# Mutations in a minibinder against a CHRD domain-containing protein

The target was a CHRD domain-containing protein from Gammaproteobacteria.

Target sequence: MKLGRKLSLFVVTSTLLFSTITQAQEVFRARLSPMPTTPQTVATILGEGEVILTLNGNSLSVEGNFEGMSSAATGAHVHNGPPAQPGPVIHTLEVTQTTGGSVLGELTLTDEQVEALHNNEFYIQIHSESNPPGELRGWVFLRSHFDN

Starting binder sequence: QARPFDELMNDLIQEFSQKNYNPAQAGLVAPLMIYMTKLDDLSRRASVEESRPRRAELYRKLRAKLDELAAAPPSANLDALRAELEALGKEIQ

Modelled complex:
Amino acid sequence: MKLGRKLSLFVVTSTLLFSTITQAQEVFRARLSPMPTTPQTVATILGEGEVILTLNGNSLSVEGNFEGMSSAATGAHVHNGPPAQPGPVIHTLEVTQTTGGSVLGELTLTDEQVEALHNNEFYIQIHSESNPPGELRGWVFLRSHFDN
Amino acid sequence: QARPFDELMNDLIQEFSQKNYNPAQAGLVAPLMIYMTKLDDLSRRASVEESRPRRAELYRKLRAKLDELAAAPPSANLDALRAELEALGKEIQ
């Protein structure tokens, strides 16, 4: 008959695990490139840019730069359409009204728009005085696609 | 001037704006756009003259993939094309 008579002083060390709620941030990128040209527009659709979009829940922070457009920027937008397809404006961005400057926005997305962002359905477009339909455009993808 | 990029993008948009993509084709649009974007990035970052043969090769490969996508029937299995696009995207440095 084995009776365990060892009285161990069990010091129960309560390890309180503090669970921090870490909000997942996802970083997206759009390369702004000249929109498709015609023989009439080839000399006046110019420039380049880069826009970084940081998603935190339903909040999207937009920060980018552009340069080398043929004329001053008049507006910038986020559009939502199927990948590589035109779609409606869903948000207006602030843009420096020059041939180069900043593109900025602090946006609140719907759940459907967050899903659309993950499905590569967003693009950014900058309009200019010489090109009211648009001069620069870029589709939005996870930034990690462009990391080596 | 971004002629190869805007030419390829225009072809892709014309295809989509006619709504002639079937479900198999739709799944490859994002891989194609990522590859086009990487090629455009390369043209802006690298020495233009030293990278010219590599960029021309990558442009030709991308053109061929766009043509394959445009010709794909609704029943096509495009897993191999998807894998090729992903591999080409990783080659761009």
């Amino acid at each position: 008959m084995k009776l365990g008579r060892k009285l161990s002083l069990f010091v129960v060390t309560s390890t309180l695990l503090f669970s921090t709620i870490t909000q997942a941030q996802e970083v997206f990128r759009a390369r702004l490139s000249p929109m498709p040209t015609t023989p009439q527009t080839v000399a006046t659709i110019l420039g380049e840019g880069e826009v970084i979009l940081t998603l935190n829940g339903n909040s999207l922070s937009v920060e980018g730069n552009f340069e080398g457009m043929s004329s001053a920027a008049t507006g910038a937008h986020v559009h939502n359409g199927p990948p590589a397809q035109p779609g409606p404006v869903i948000h207006t961005l602030e843009v420096t009204q020059t041939t180069g400057g900043s593109v900025l926005g602090e946006l609140t997305l719907t759940d459907e728009q967050v899903e659309a962002l993950h499905n590569n359905e967003f693009y950014i477009q900058i309009h200019s005085e010489s090109n009211p339909p648009g001069e620069l455009r870029g589709w939005v993808f996870l930034r990690s696609h462009f990391d080596n | 001037q971004a002629r190869p990029f805007d030419e390829l993008m225009n072809d892709l948009i014309q295809e989509f704006s006619q709504k002639n993509y079937n479900p198999a084709q739709a799944g490859l649009v994002a891989p194609l756009m990522i590859y086009m974007t990487k090629l455009d990035d390369l043209s802006r970052r690298a020495s233009v003259e030293e990278s010219r043969p590599r960029r021309a090769e990558l442009y030709r490969k991308l053109r061929a993939k766009l043509d394959e996508l445009a010709a794909a029937p609704p029943s096509a299995n495009l897993d191999a094309l998807r894998a090729e696009l992903e591999a080409l995207g990783k080659e761009i440095q």

Everything said here about structures and binding comes from computational prediction rather than measurement.

1. We begin with D40Q, in the binder's second helix. D40 lay against target R31, formed a salt bridge with it, and hydrogen-bonded to target S33. For binding, the mutation was predicted to be beneficial. Glutamine gave up the salt bridge but kept the packing and the hydrogen bond, suggesting that this position did not need a charge. This variant became the template, meaning the best design so far, on which the next mutations were made.

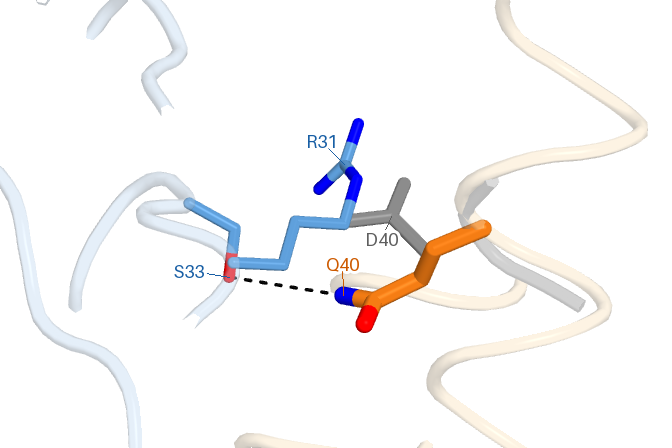
Binder mutation D40Q, with the old side chain gray, the new one orange, and target R31 and S33 blue. In every panel, a dashed line is a polar contact in that particular model; the text goes by what most predictions agree on, which may be fewer bonds.

2. Next came D6Y and I13L together, in the first helix. D6 only grazed target S33 and P34, while I13 rested against target A84, R137 and W139. This variant was predicted to bind far less strongly than the template. Y6 settled against P34, but L13 retained only W139. Leucine's different branching may have fitted that patch poorly, although the tyrosine could also have been responsible.

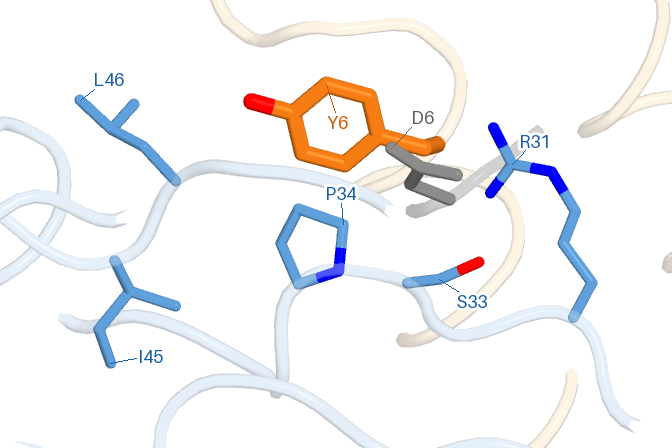
D6Y beside target R31, S33, P34, I45 and L46.

3. D6L alone replaced the same aspartate at the edge of target S33 and P34. The predicted outcome was a loss of affinity. Leucine made only a glancing contact with target R31, so it may have sacrificed a useful negative charge near that arginine without finding any real packing.

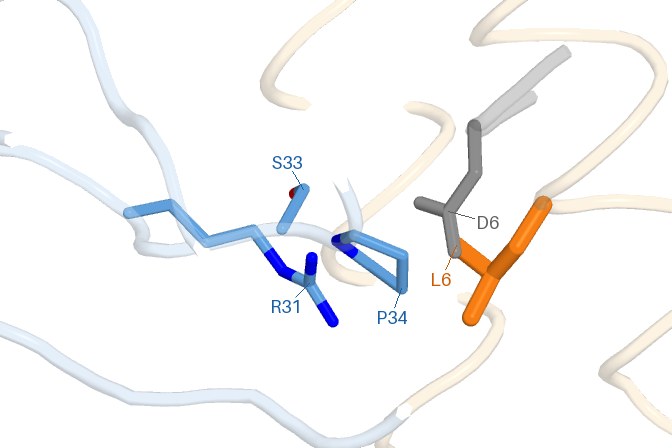
D6L beside target R31, S33 and P34.

4. Back in the second helix, D41A changed an aspartate that formed salt bridges with target R29 and R31. The mutation was computed to be highly detrimental to binding. The binder could no longer be placed reliably on the target, so its new contacts were unknown. A carboxylate shared between the arginines had probably served as an anchor.

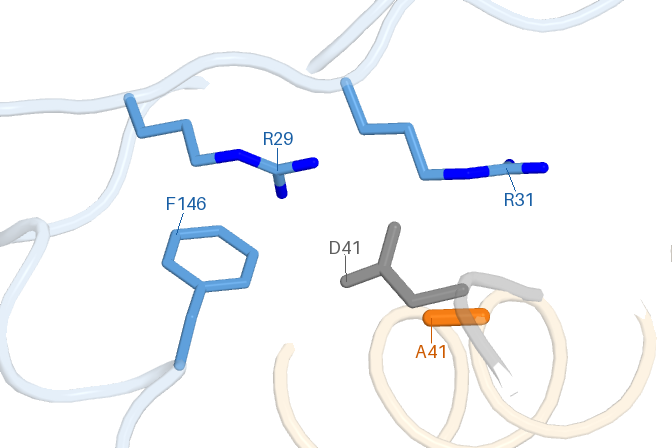
D41A with target R29, R31 and F146.

5. K38Q was paired with I92T. Binder K38, in the second helix, hydrogen-bonded to the backbone of target H145 and leaned on target F146; I92, in the binder's tail, had no lasting target contact. The variant was expected to bind much less strongly. Yet Q38 kept both interactions and T92 stayed out of the interface, so the contacts did not explain the loss or show which mutation caused it.

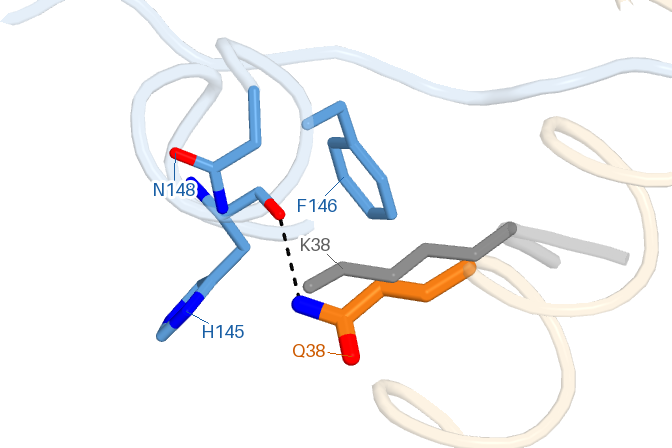
K38Q with target H145, F146 and N148.

6. R44W changed a second-helix arginine that lay against target E48 and formed a salt bridge with it. Here the prediction was a loss of affinity. Tryptophan still packed against E48 and hydrogen-bonded to it, while binder R3 came close to the likewise positive target R31. Losing a charge pair and acquiring a repulsion could both have contributed.

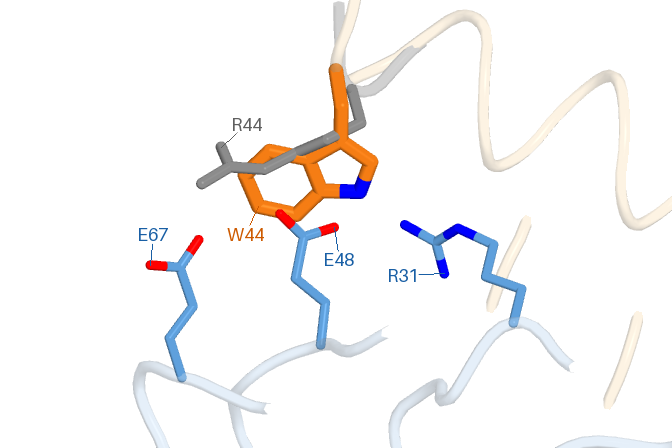
R44W with target R31, E48 and E67.

7. D6W took us back to the first-helix aspartate that brushed target S33 and P34. For modelled binding, it was detrimental. The tryptophan only skimmed target T37. As with leucine, a hydrophobic side chain apparently found no pocket here to repay the loss of the charge.

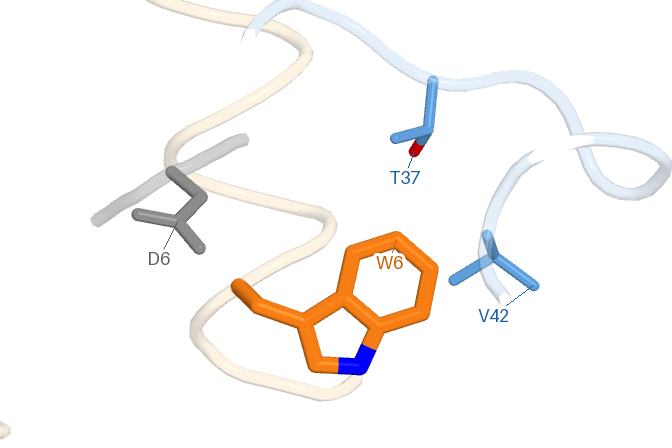
D6W near target T37 and V42, with the old binder laid onto the new pose.

8. Further along the first helix, S17D replaced a serine in slight contact with target A84 and P86. This variant was predicted to bind less strongly. Aspartate packed against P86, but proline offers a carboxylate no charged partner, and the closer contact may not have covered the cost of shedding water.

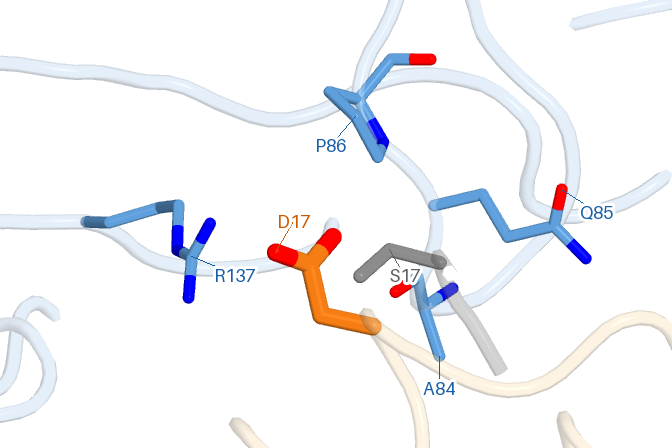
S17D with target A84, Q85, P86 and R137.

9. N10M changed a first-helix asparagine that hydrogen-bonded to the backbone of target P34 and nestled against target M35 and P36. The computed outcome was a drop in affinity. Methionine merely grazed P34 and M35. Its side chain cannot donate that hydrogen bond, which had probably held the helix close to this target loop.

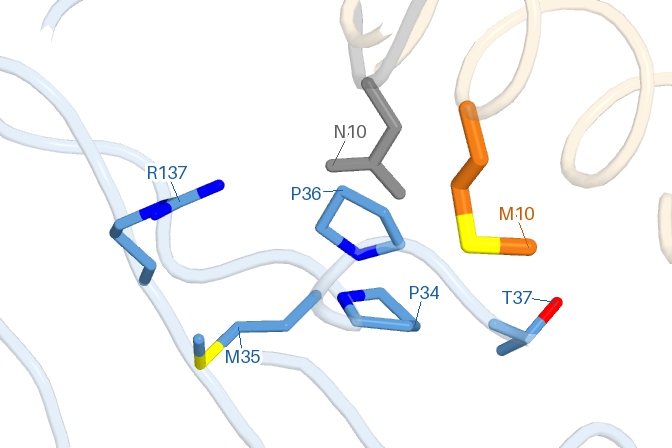
N10M with target P34, M35, P36, T37 and R137.

10. S17N and A30G altered both helices at once. S17 lightly touched target A84 and P86, and A30 sat against target P83. The variant was expected to bind far less strongly. N17 made only faint contacts with target P36, A84, Q85, R137 and W139, and G30 with target N120 and F141. Glycine removes a packing methyl group and tends to loosen helices, a plausible cause, though its effect could not be separated from that of S17N.

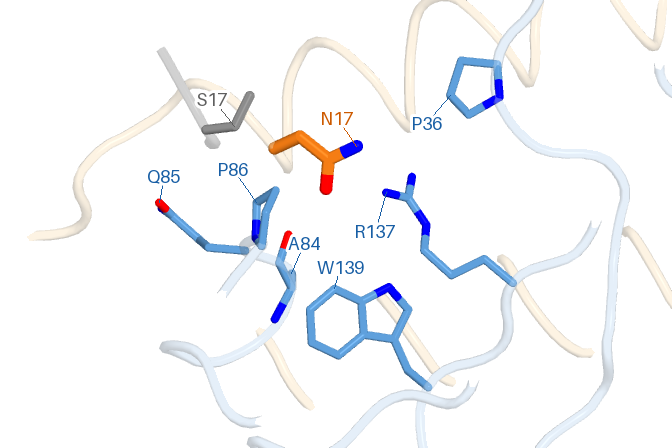
S17N among target P36, A84, Q85, P86, R137 and W139.

11. A2V, in the binder's opening loop, came with F16L in the first helix. A2 had no persistent target contact, and F16 only just reached target A84 and Q85. The pair was predicted to be beneficial for binding. V2 now packed against target P34, and L16 against A84. Elsewhere, binder D6 settled onto P34, binder N10 hydrogen-bonded to target R137, and binder S17 gained a backbone hydrogen bond with target Q85. Together the mutations seemed to seat the first helix more snugly. This variant, still carrying D40Q, became the template.

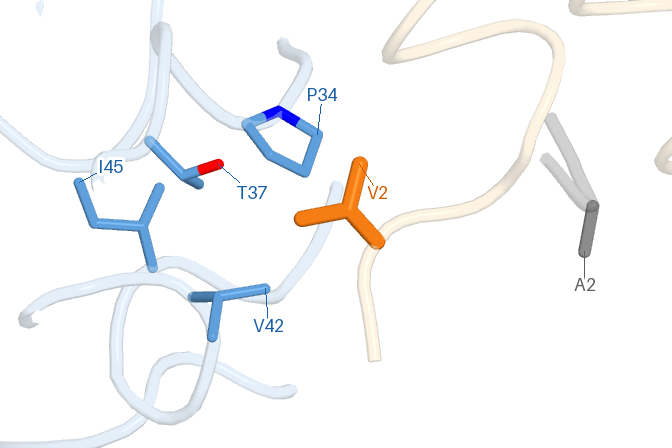
A2V near target P34, T37, V42 and I45, with the old binder laid onto the new pose.

12. D41A was then made on the new template, where D41 still bridged target R29 and R31. The variant was predicted to bind much less strongly. Alanine touched R31, but the salt bridges were gone. Although binder S17 gained packing against target Q85, binder V2 left target P34, binder M33 left target P83, and binder D6 lost a salt bridge with R31. The improved first helix evidently could not substitute for the acidic anchor.

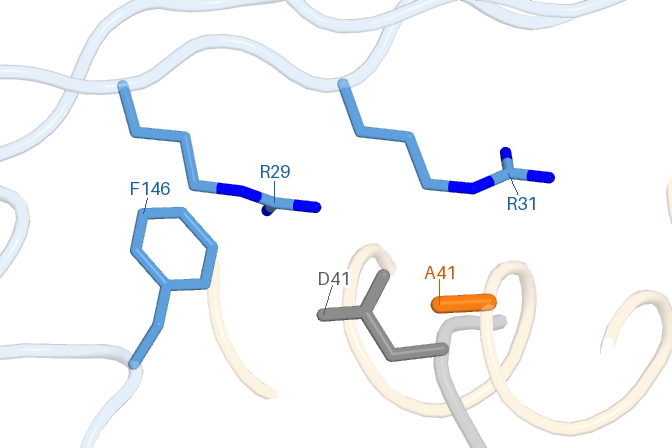
D41A in the updated template, with target R29, R31 and F146.

13. The reversion L16F was combined with T37I in the second helix. L16 rested on target A84, and T37 on target R31 and F146. The predicted outcome was a loss of affinity. I37 kept the threonine's partners and added target F141, but F16 had no stable contact. Binder Q14 gained target P36 and R137, and binder S17 gained target W139, whereas binder V2 and D6 lost their packing with target P34, and binder N10 with P36. The bulkier ring may have unseated the first helix, but neither mutation was tested alone.

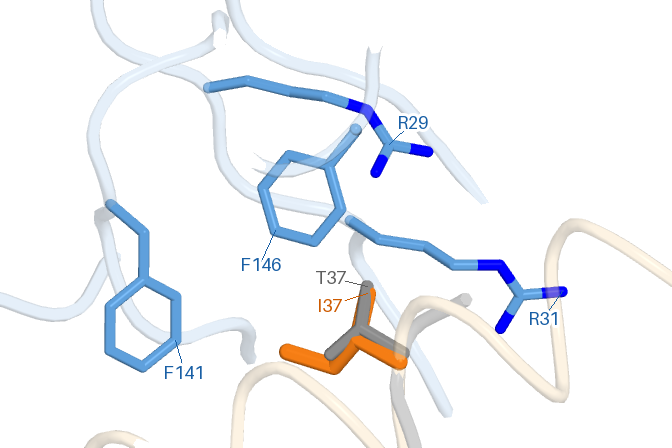
T37I with target R29, R31, F141 and F146.

14. A30N replaced the second-helix alanine tucked against target P83, N120 and F141. For modelled binding, this was severely detrimental. Asparagine hydrogen-bonded to N120 and the backbone of target N119, but packed only against N120. Binder V2 came off target P34, binder I13 came off target A84, and binder N10 lost its hydrogen bond to target R137. The larger, polar side chain probably won its hydrogen bonds at the expense of the wider fit.

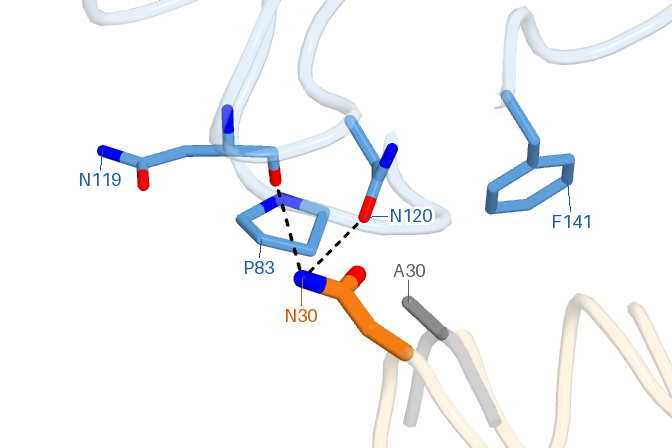
A30N with target P83, N119, N120 and F141.

15. T37I was next paired with the reversion Q40D. T37 contacted target R31 and F146, while Q40 lay against R31 and hydrogen-bonded to target S33. The variant was expected to bind about as strongly as the template, which was retained. I37 added target F141, and D40 traded the glutamine's contacts for a salt bridge with R31. Binder R3 paired with target E48 and binder F5 met R31 and S33, but binder V2, D6 and S17 each lost an interaction. Gains and losses may have cancelled.

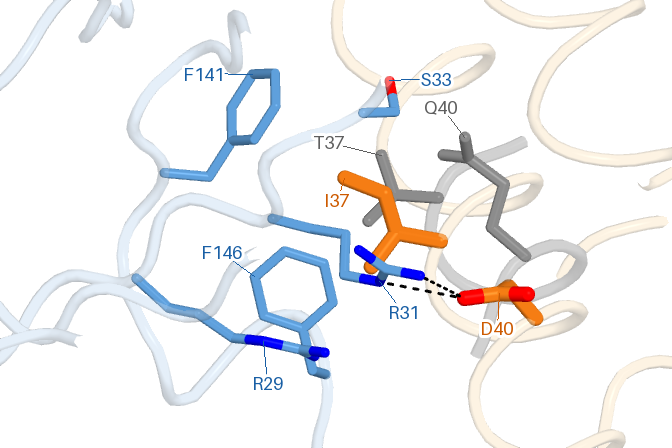
T37I and Q40D with target R29, R31, S33, F141 and F146.

16. P31S and T37I both lay in the second helix, where P31 had no regular target contact and T37 touched target R31 and F146. The prediction was essentially no change in affinity, and the template stayed. S31 remained out of contact, I37 again reached target F141, and the binder shifted. Binder Q14 engaged target P34, P36 and R137, while binder V2, D6 and N10 lost packing against those prolines. One set of contacts seemed to have replaced another of similar worth.

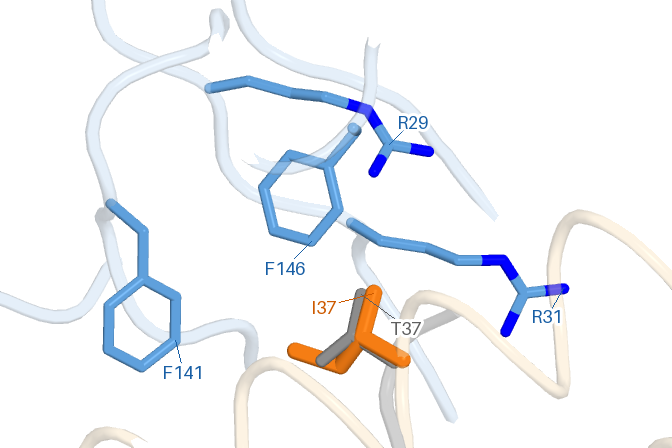
T37I beside target R29, R31, F141 and F146.

The best design overall was variant 11, carrying A2V, F16L and D40Q. It was predicted to bind far better than the starting design, and its interface was modelled with confidence.

Final binder sequence: QVRPFDELMNDLIQELSQKNYNPAQAGLVAPLMIYMTKLQDLSRRASVEESRPRRAELYRKLRAKLDELAAAPPSANLDALRAELEALGKEIQ

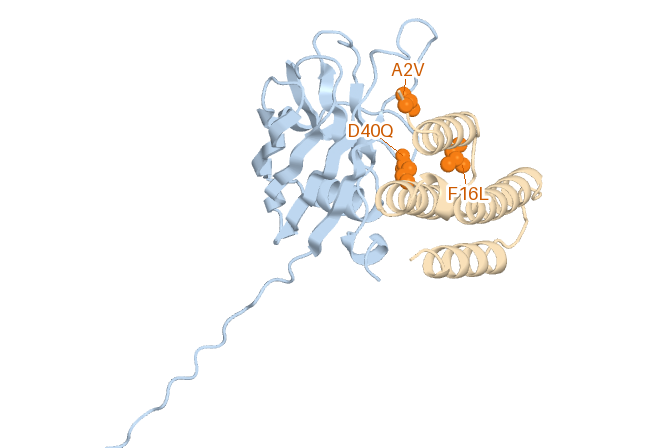
The final complex, with the target pale blue, the binder pale orange, and side chains that differ from the start as orange spheres.

So what did this target want from a binder? On the second helix, the predictions most clearly favored aspartate at 41, facing target R29 and R31. They also favored arginine at 44, opposite target E48, and glutamine at 40, hydrogen-bonding to target S33, though aspartate there did about as well alongside T37I. Position 30 suited a small alanine against target P83, N120 and F141. Binder M33 and I34 covered the target's aromatic patch but were never varied, and the case for lysine at 38, beside target H145, rested on a double mutation.

Along the binder's opening loop and first helix, the predictions favored aspartate at 6, a hydrogen-bonding asparagine at 10, and a small, neutral serine at 17. Modest aliphatic side chains served at 2, against target P34, and at 13 and 16, against target A84, although these positions were only changed in paired mutations.

The changes to avoid, by these predictions, were removing the acid at 41, putting hydrophobic side chains at 6, 10 or 44, adding a negative charge at 17, and placing a larger polar group at 30. A new local contact was no guarantee of better predicted binding, particularly when contacts elsewhere came apart.